Mutating a minibinder against a DUF3892 protein

A site built largely from strands and loops poses a mixed chemical problem. A binder has to cover greasy side chains, replace the water it strips from polar groups, and accommodate both positive and negative charges. Here the site belonged to a DUF3892 domain-containing protein from the Rhizobium/Agrobacterium group, and the binder was a helical miniprotein of 64 residues.

Target sequence: MAYRVRVQTVMRRATDDVCSQITHLGGAGATHWKLPVEEVIRQIEAGEREFYVQRPIGDEVDLFVAVGPGKKKYLMTLADFDQPKTLLNLPSCFDS

Starting binder: GLPFSEEDLAELAEDPDAYAFVARQYDMAVEANGGEPSPEDKEILRRNVRRILARRRRRRAAAQ

Every structure, gain, loss and tie described here was computed, not measured. Each variant carried mutations in the binder and was compared with the parent sequence, meaning the best design up to that point.

The first variant had asparagine in place of Gln25, a helix 2 residue that lay against target Ala66 and hydrogen bonded to the backbone of target Val67. Predicted affinity fell. The complex could not be modelled reliably, so the contacts offered no explanation.

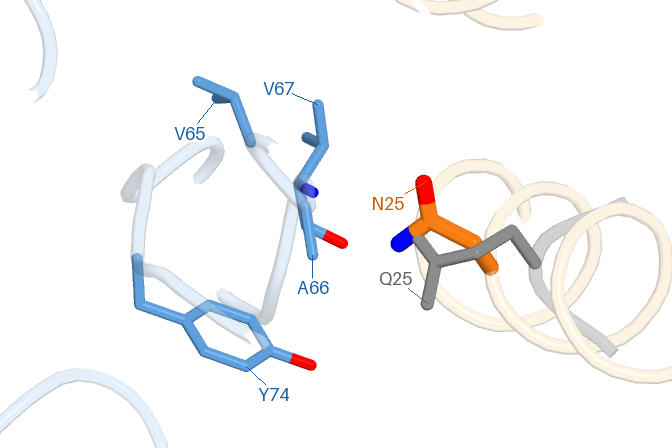
Asparagine in place of Gln25 near target Val65, Ala66 and Val67, with the old side chain gray, the new one orange and target residues blue. The close-ups each come from a single predicted structure, whose polar contacts are dashed; the text goes by what most predictions agree on, which may be fewer bonds.

Next came alanine in place of Arg24 and phenylalanine in place of Arg51. Arg24 had touched target Phe81 and bonded to its backbone, while Arg51, on helix 3, had bonded to the backbone of target Leu63 and leaned on target Phe64. This variant scored far below the parent sequence. No dependable pose emerged. Neither new side chain can donate a hydrogen bond, a plausible cost at either position.

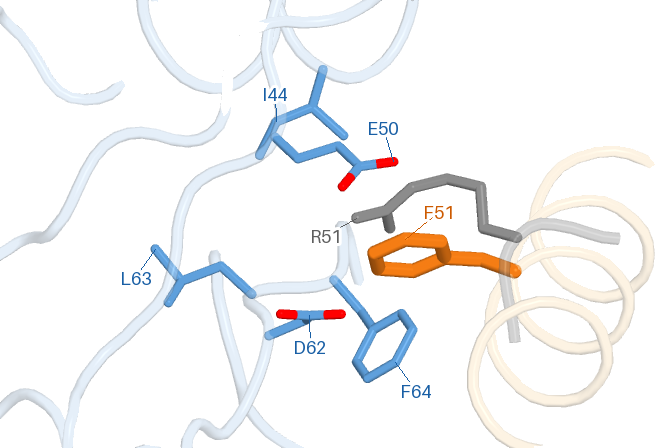
Phenylalanine in place of Arg51, near target Asp62, Leu63 and Phe64.

On helix 3, glutamate in place of Asp41 was paired with arginine in place of Ala54. Asp41 had formed a salt bridge with target Lys71, and Ala54 had no regular partner. The modelled interface improved, and both mutations were kept. Glu41 preserved the bridge, and Arg54 formed another with target Glu50. Binder Ile44 also reached target Val65, and binder Arg47 paired with target Glu45. Better charge pairing probably helped, though neither mutation was tested alone.

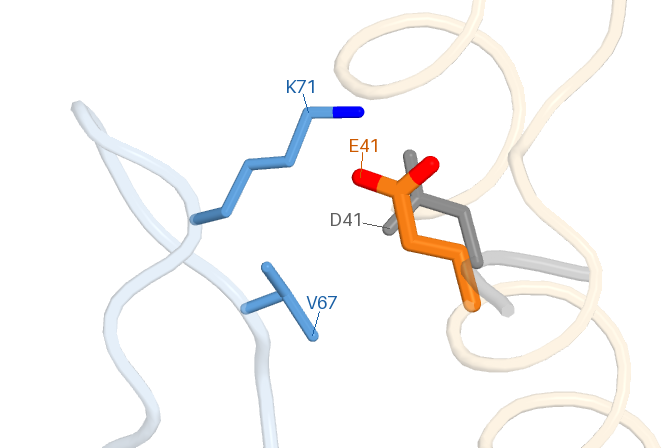
Glutamate in place of Asp41, beside target Val67 and Lys71.

Asparagine in place of Ala32 changed a helix 2 position that had no lasting contact with the target. Computed binding went up sharply, and this became the parent sequence. Asn32 hydrogen bonded to the backbone of target Gly68 and Gly70 and rested against target Lys71. Glycine leaves its backbone accessible, which likely suited a small amide. Along the same helix, Phe21 gained contact with target Ala66, Met28 with target Gly68, and Arg24 with the backbone of target Asp80.

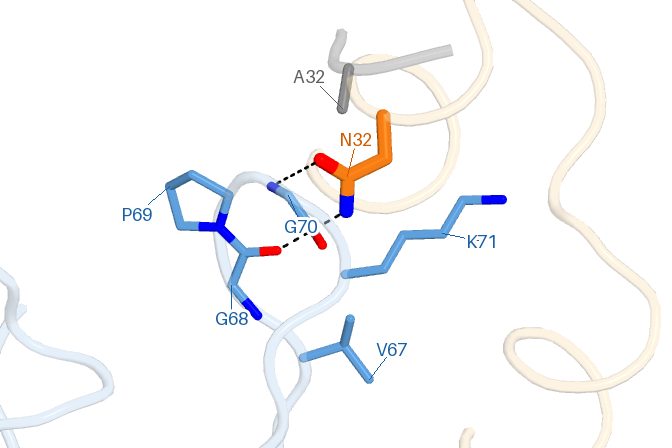
Asparagine in place of Ala32, beside target Val67 through Lys71.

The following variant put glutamine in place of that backbone-bonding Asn32, plus methionine in place of Ala23, which lay outside the interface. It scored below the parent sequence. Met23 found no partner, while Gln32 bonded to the backbone of target Gly68, Gly70 and Lys71. However, binder Phe21, Met28 and Glu41 each lost some packing, so the longer amide may have made its bonds at the expense of the surrounding fit.

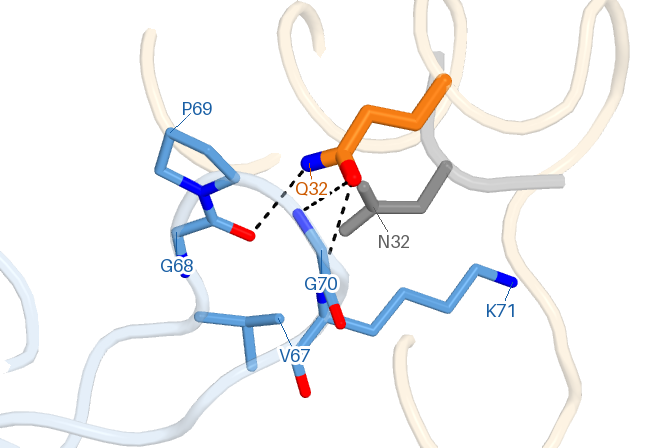
Glutamine in place of Asn32, with target Gly68, Gly70 and Lys71.

Arginine in place of Leu2 altered a loop residue with no persistent target contact. Predicted affinity was essentially unchanged, and the mutation was not kept. Arg2 did not engage the target either. Binder Phe21 lost its contact with target Ala66, apparently at little cost.

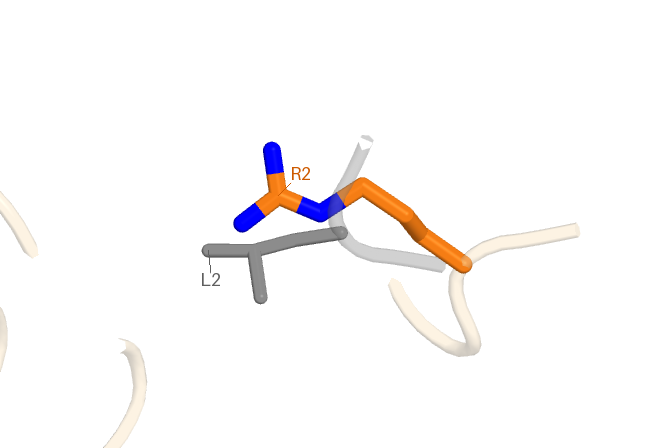
Arginine in place of Leu2, with no target residue near enough to draw.

Valine in place of Asn32 replaced the amide that bonded to target Gly68 and Gly70. The modelled interface deteriorated badly. Val32 still touched target Lys71, but the backbone bonds vanished, along with some packing by binder Phe21 and Met28. Since valine is close to asparagine in size, this single mutation suggested that the position needed hydrogen bonding as well as bulk.

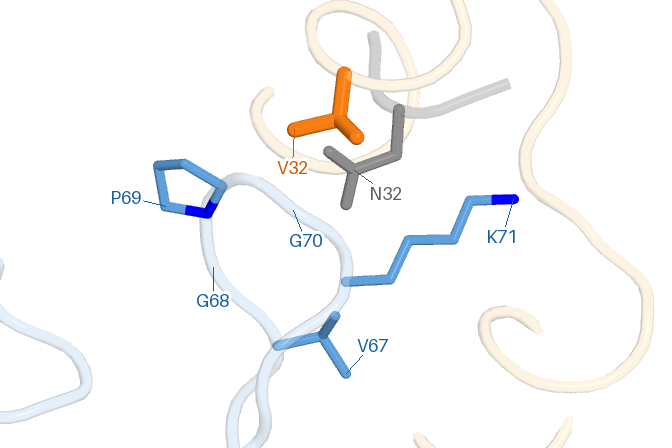
Valine in place of Asn32, facing target Val67 through Lys71.

Tyrosine in place of Phe21 was then combined with leucine in place of Met28. The phenyl ring had sat among target Phe64, Ala66 and Leu78, and the methionine against target Gly68 and Pro69. Computed binding dropped steeply. Leu28 retained those partners, whereas Tyr21 now touched target Phe64 and Phe81. The hydroxyl may have displaced the ring from a nonpolar patch, although leucine could have contributed to the loss.

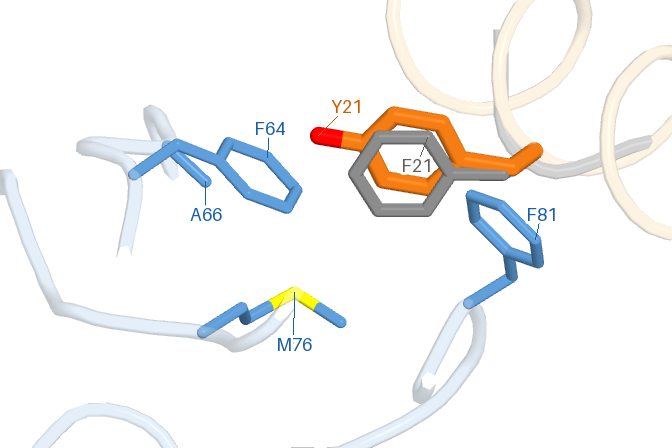
Tyrosine in place of Phe21 near target Phe64, Ala66, Met76 and Phe81, with the old binder overlaid on the new pose.

Another pair was tryptophan in place of Ala18, which had only grazed target Leu78, and lysine in place of Arg54, the partner of target Glu50. Together they were predicted to diminish binding greatly. Trp18 settled against target Leu78, but Lys54 held no stable contact. The lost salt bridge, the bulky indole or both may have been responsible.

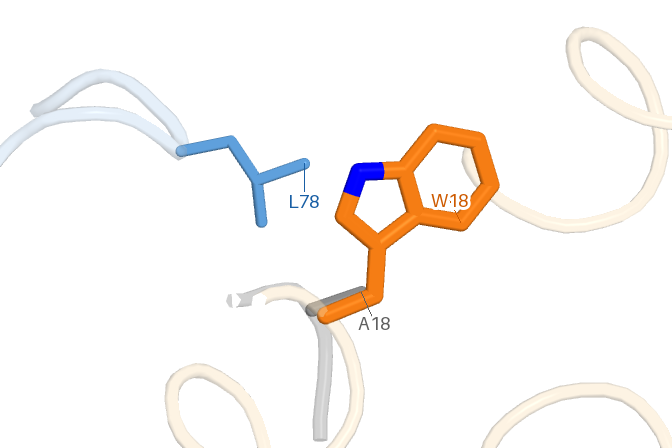
Tryptophan in place of Ala18, next to target Leu78.

A double charge reversal put glutamate in place of both Arg47 and Arg55. The former had brushed target Glu45, and the latter had bridged to target Asp62 while lying near the like-charged target Arg4. Predicted affinity declined. The binder adopted a different pose, with Glu47 against target Val67 and Glu55 just reaching target Ile44 and Phe64. Repulsion from the target's acidic residues may have driven the move.

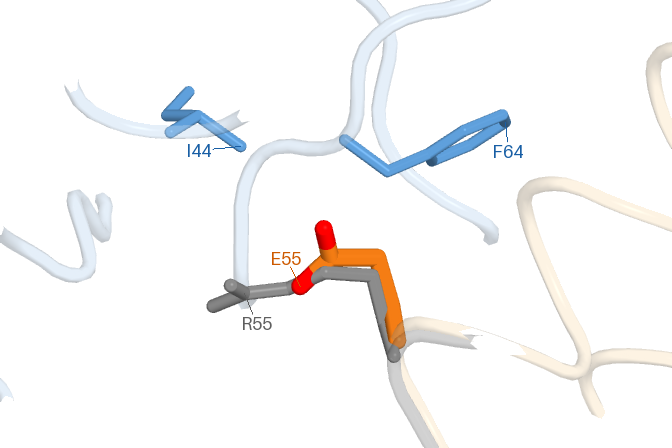
Glutamate in place of Arg55 near target Ile44 and Phe64, with the old binder overlaid on the new pose.

Glutamine in place of Arg51 changed the residue that bonded to the backbone of target Leu63 and covered target Phe64. The variant scored below the parent sequence. Gln51 kept both interactions, so the local contacts did not explain the result. Farther away, binder Phe21 parted from target Ala66 and binder Glu41 from target Lys71.

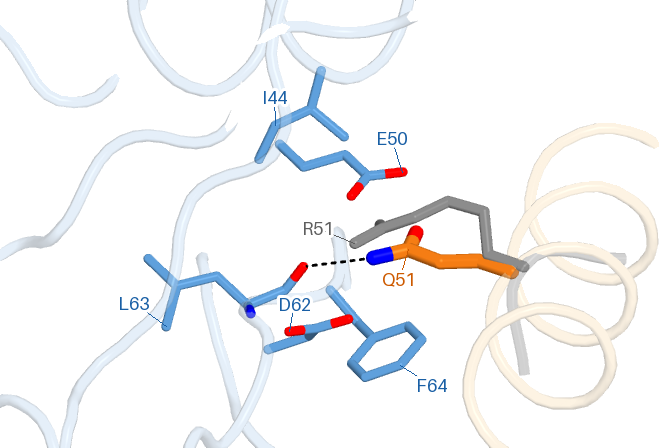
Glutamine in place of Arg51, near target Asp62, Leu63 and Phe64.

Leucine in place of Glu41 came with lysine in place of Arg55. In the parent sequence, Glu41 rested on target Lys71 and Arg55 paired with target Asp62. Computed binding went down. Leu41 touched target Val67 instead, and Lys55 maintained the salt bridge. Binder Glu40 lost its bridge to target Lys73, which may have been part of the cost.

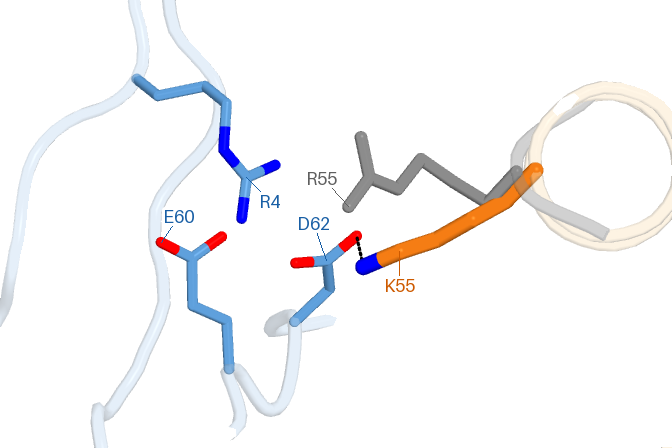
Lysine in place of Arg55, among target Arg4, Glu60 and Asp62.

Tyrosine was next tried in place of both Phe21, which contacted target Phe64, Ala66 and Leu78, and Glu41, which contacted target Lys71. Predicted affinity fell a long way. Tyr21 retained only target Leu78, and Tyr41 lay on target Val67, which binder Ile44 no longer reached. Both variants containing Tyr21 had thus lost ring contacts, hinting that its hydroxyl was unwelcome.

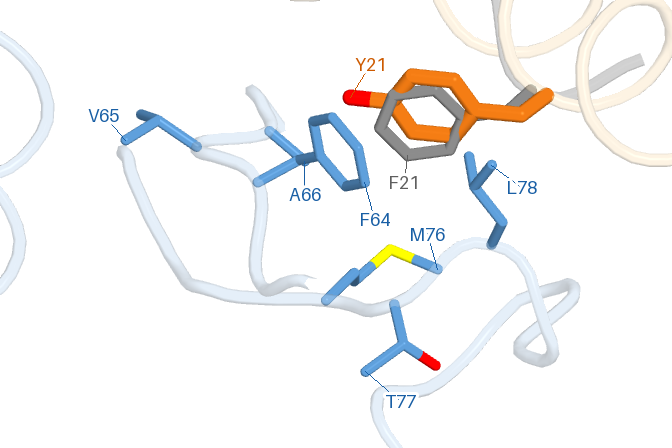
Tyrosine in place of Phe21, with target Phe64, Ala66, Met76 and Leu78.

Tyrosine in place of Glu41, the neighbor of target Lys71, was also tested alone. The modelled interface deteriorated, though less than with both tyrosines, implicating Tyr21 in the larger loss. Tyr41 touched target Val67 and Lys71, but binder Asn33 lost its hydrogen bond to that lysine. An acid at position 41 may have helped hold the lysine in place.

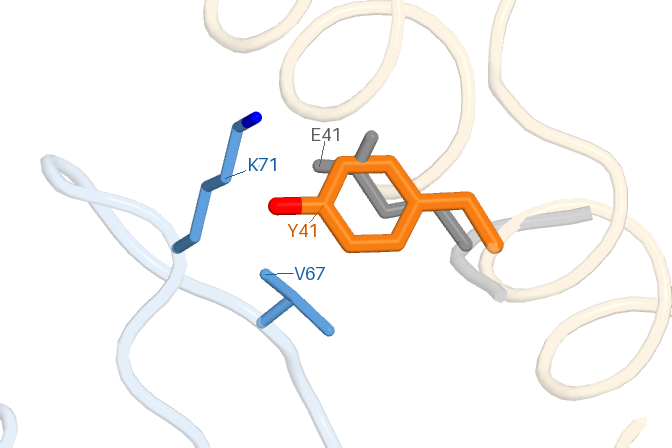
Tyrosine in place of Glu41, beside target Val67 and Lys71.

Glutamine in place of Met28 made the side chain lying over target Gly68 and Pro69 more polar. Computed binding stayed about level, and the parent sequence was retained. Gln28 covered the same residues, although binder Asn32 lost its bond to target Gly70. Similar length and flexibility were perhaps sufficient here.

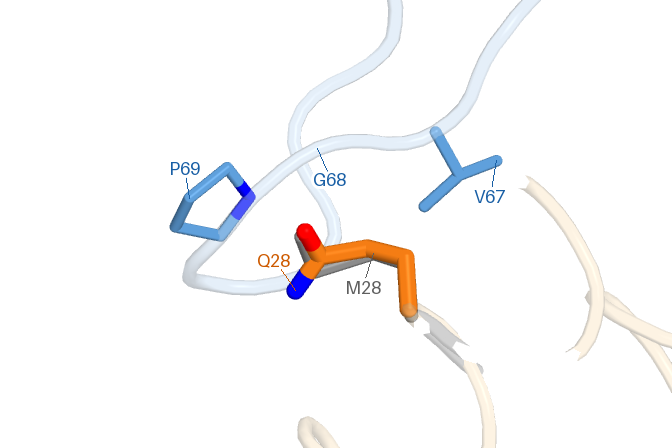
Glutamine in place of Met28, against target Val67, Gly68 and Pro69.

Arginine in place of Ala23 was combined with asparagine in place of Gln25. Ala23 had no steady partner, while Gln25 touched target Ala66 and bonded to the backbone of target Val67. The pair was predicted to boost binding and was carried forward. Arg23 stayed out of the interface, and Asn25 kept the old interactions while adding packing against target Val67. Binder Phe21, Met28 and Asn32 gained target Met76, Val67 and Pro69, respectively, as though the shorter amide let helix 2 sit closer. Because Asn25 alone had lowered predicted affinity in the starting design, the gain presumably depended on Arg23 or on the mutations adopted since.

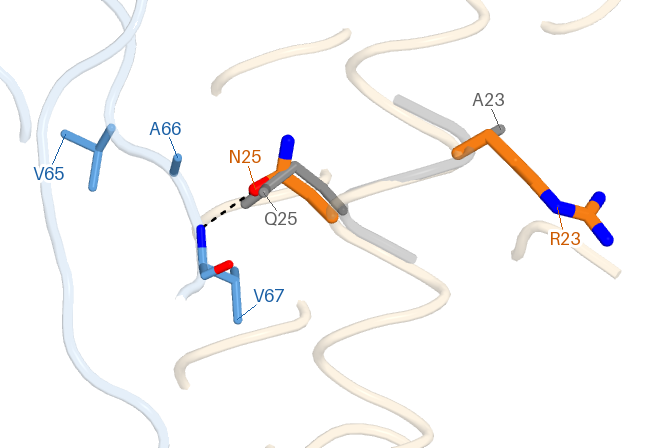
Asparagine in place of Gln25 and arginine in place of Ala23, with target Val65, Ala66 and Val67.

Aspartate in place of Asn32 was joined by glutamate in place of Arg58. Asn32 had engaged the target from Gly68 to Lys71, whereas Arg58 had scarcely reached target Met1. This variant scored far below the parent sequence. Asp32 bonded to the backbone of target Gly70 and Lys71 but lost target Gly68, and packing along helix 2 thinned. Glu58 had no stable contact, though binder Arg54 regained a lapsed bridge to target Glu50. A carboxylate's inability to donate hydrogen bonds was a likely cause, but Glu58 could not be cleared.

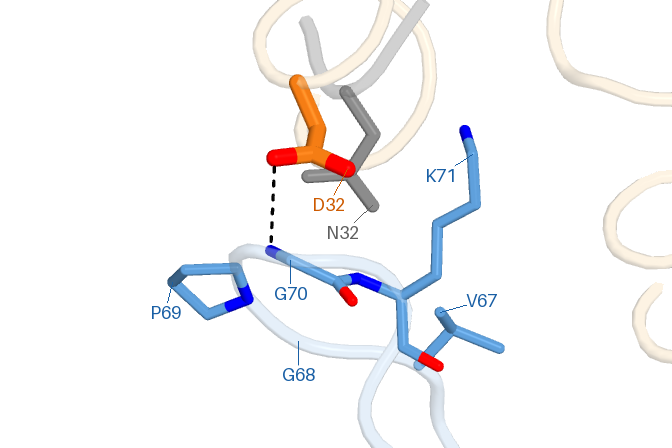
Aspartate in place of Asn32, beside target Val67 through Lys71.

The best design overall therefore carried Arg23, Asn25, Asn32, Glu41 and Arg54. It scored far above the starting binder, and its interface was predicted with confidence.

Final binder: GLPFSEEDLAELAEDPDAYAFVRRNYDMAVENNGGEPSPEEKEILRRNVRRILRRRRRRRAAAQ

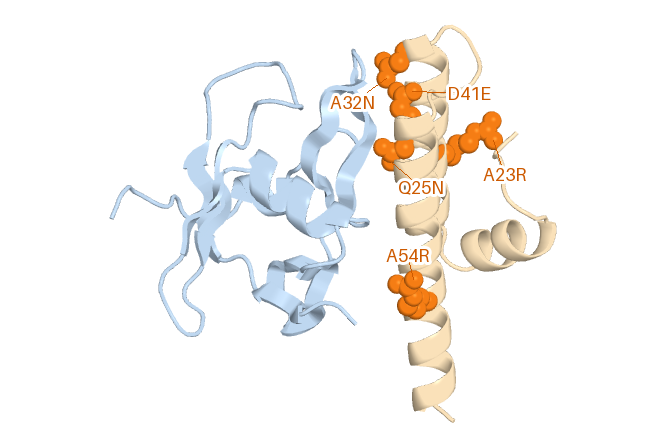
The final complex, with the target pale blue, the binder pale orange and side chains that differ from the start as orange spheres.

The predictions favored a binder that combined a nonpolar center with hydrogen bonds to the target's backbone. Binder Phe21 and Ile52 covered target Phe64 and Leu78, while binder Ile44 covered target Val65 and Val67. Around them, binder Arg24 bonded to the backbone of target Asp80 and Phe81, and binder Arg51, Asn48 and Asn25 to that of target Leu63, Val65 and Val67, respectively. The clearest single preference was asparagine at binder position 32, facing the target's glycine-rich turn. Position 28 accepted methionine or glutamine, and asparagine at 25 was favored only in the company of other mutations.

Among the binder's charged positions, the predictions favored glutamate at 41 near target Lys71, arginine at 51, and arginines at 47 and 55 opposite target Glu45 and Asp62. The case for Arg54 was less certain, since its salt bridge was absent from the final model. The changes to avoid were valine at 32, tyrosine at 21 or 41, and glutamine at 51. On the weaker evidence of paired mutations, so were glutamine or aspartate at 32 and acids facing the target's own acids.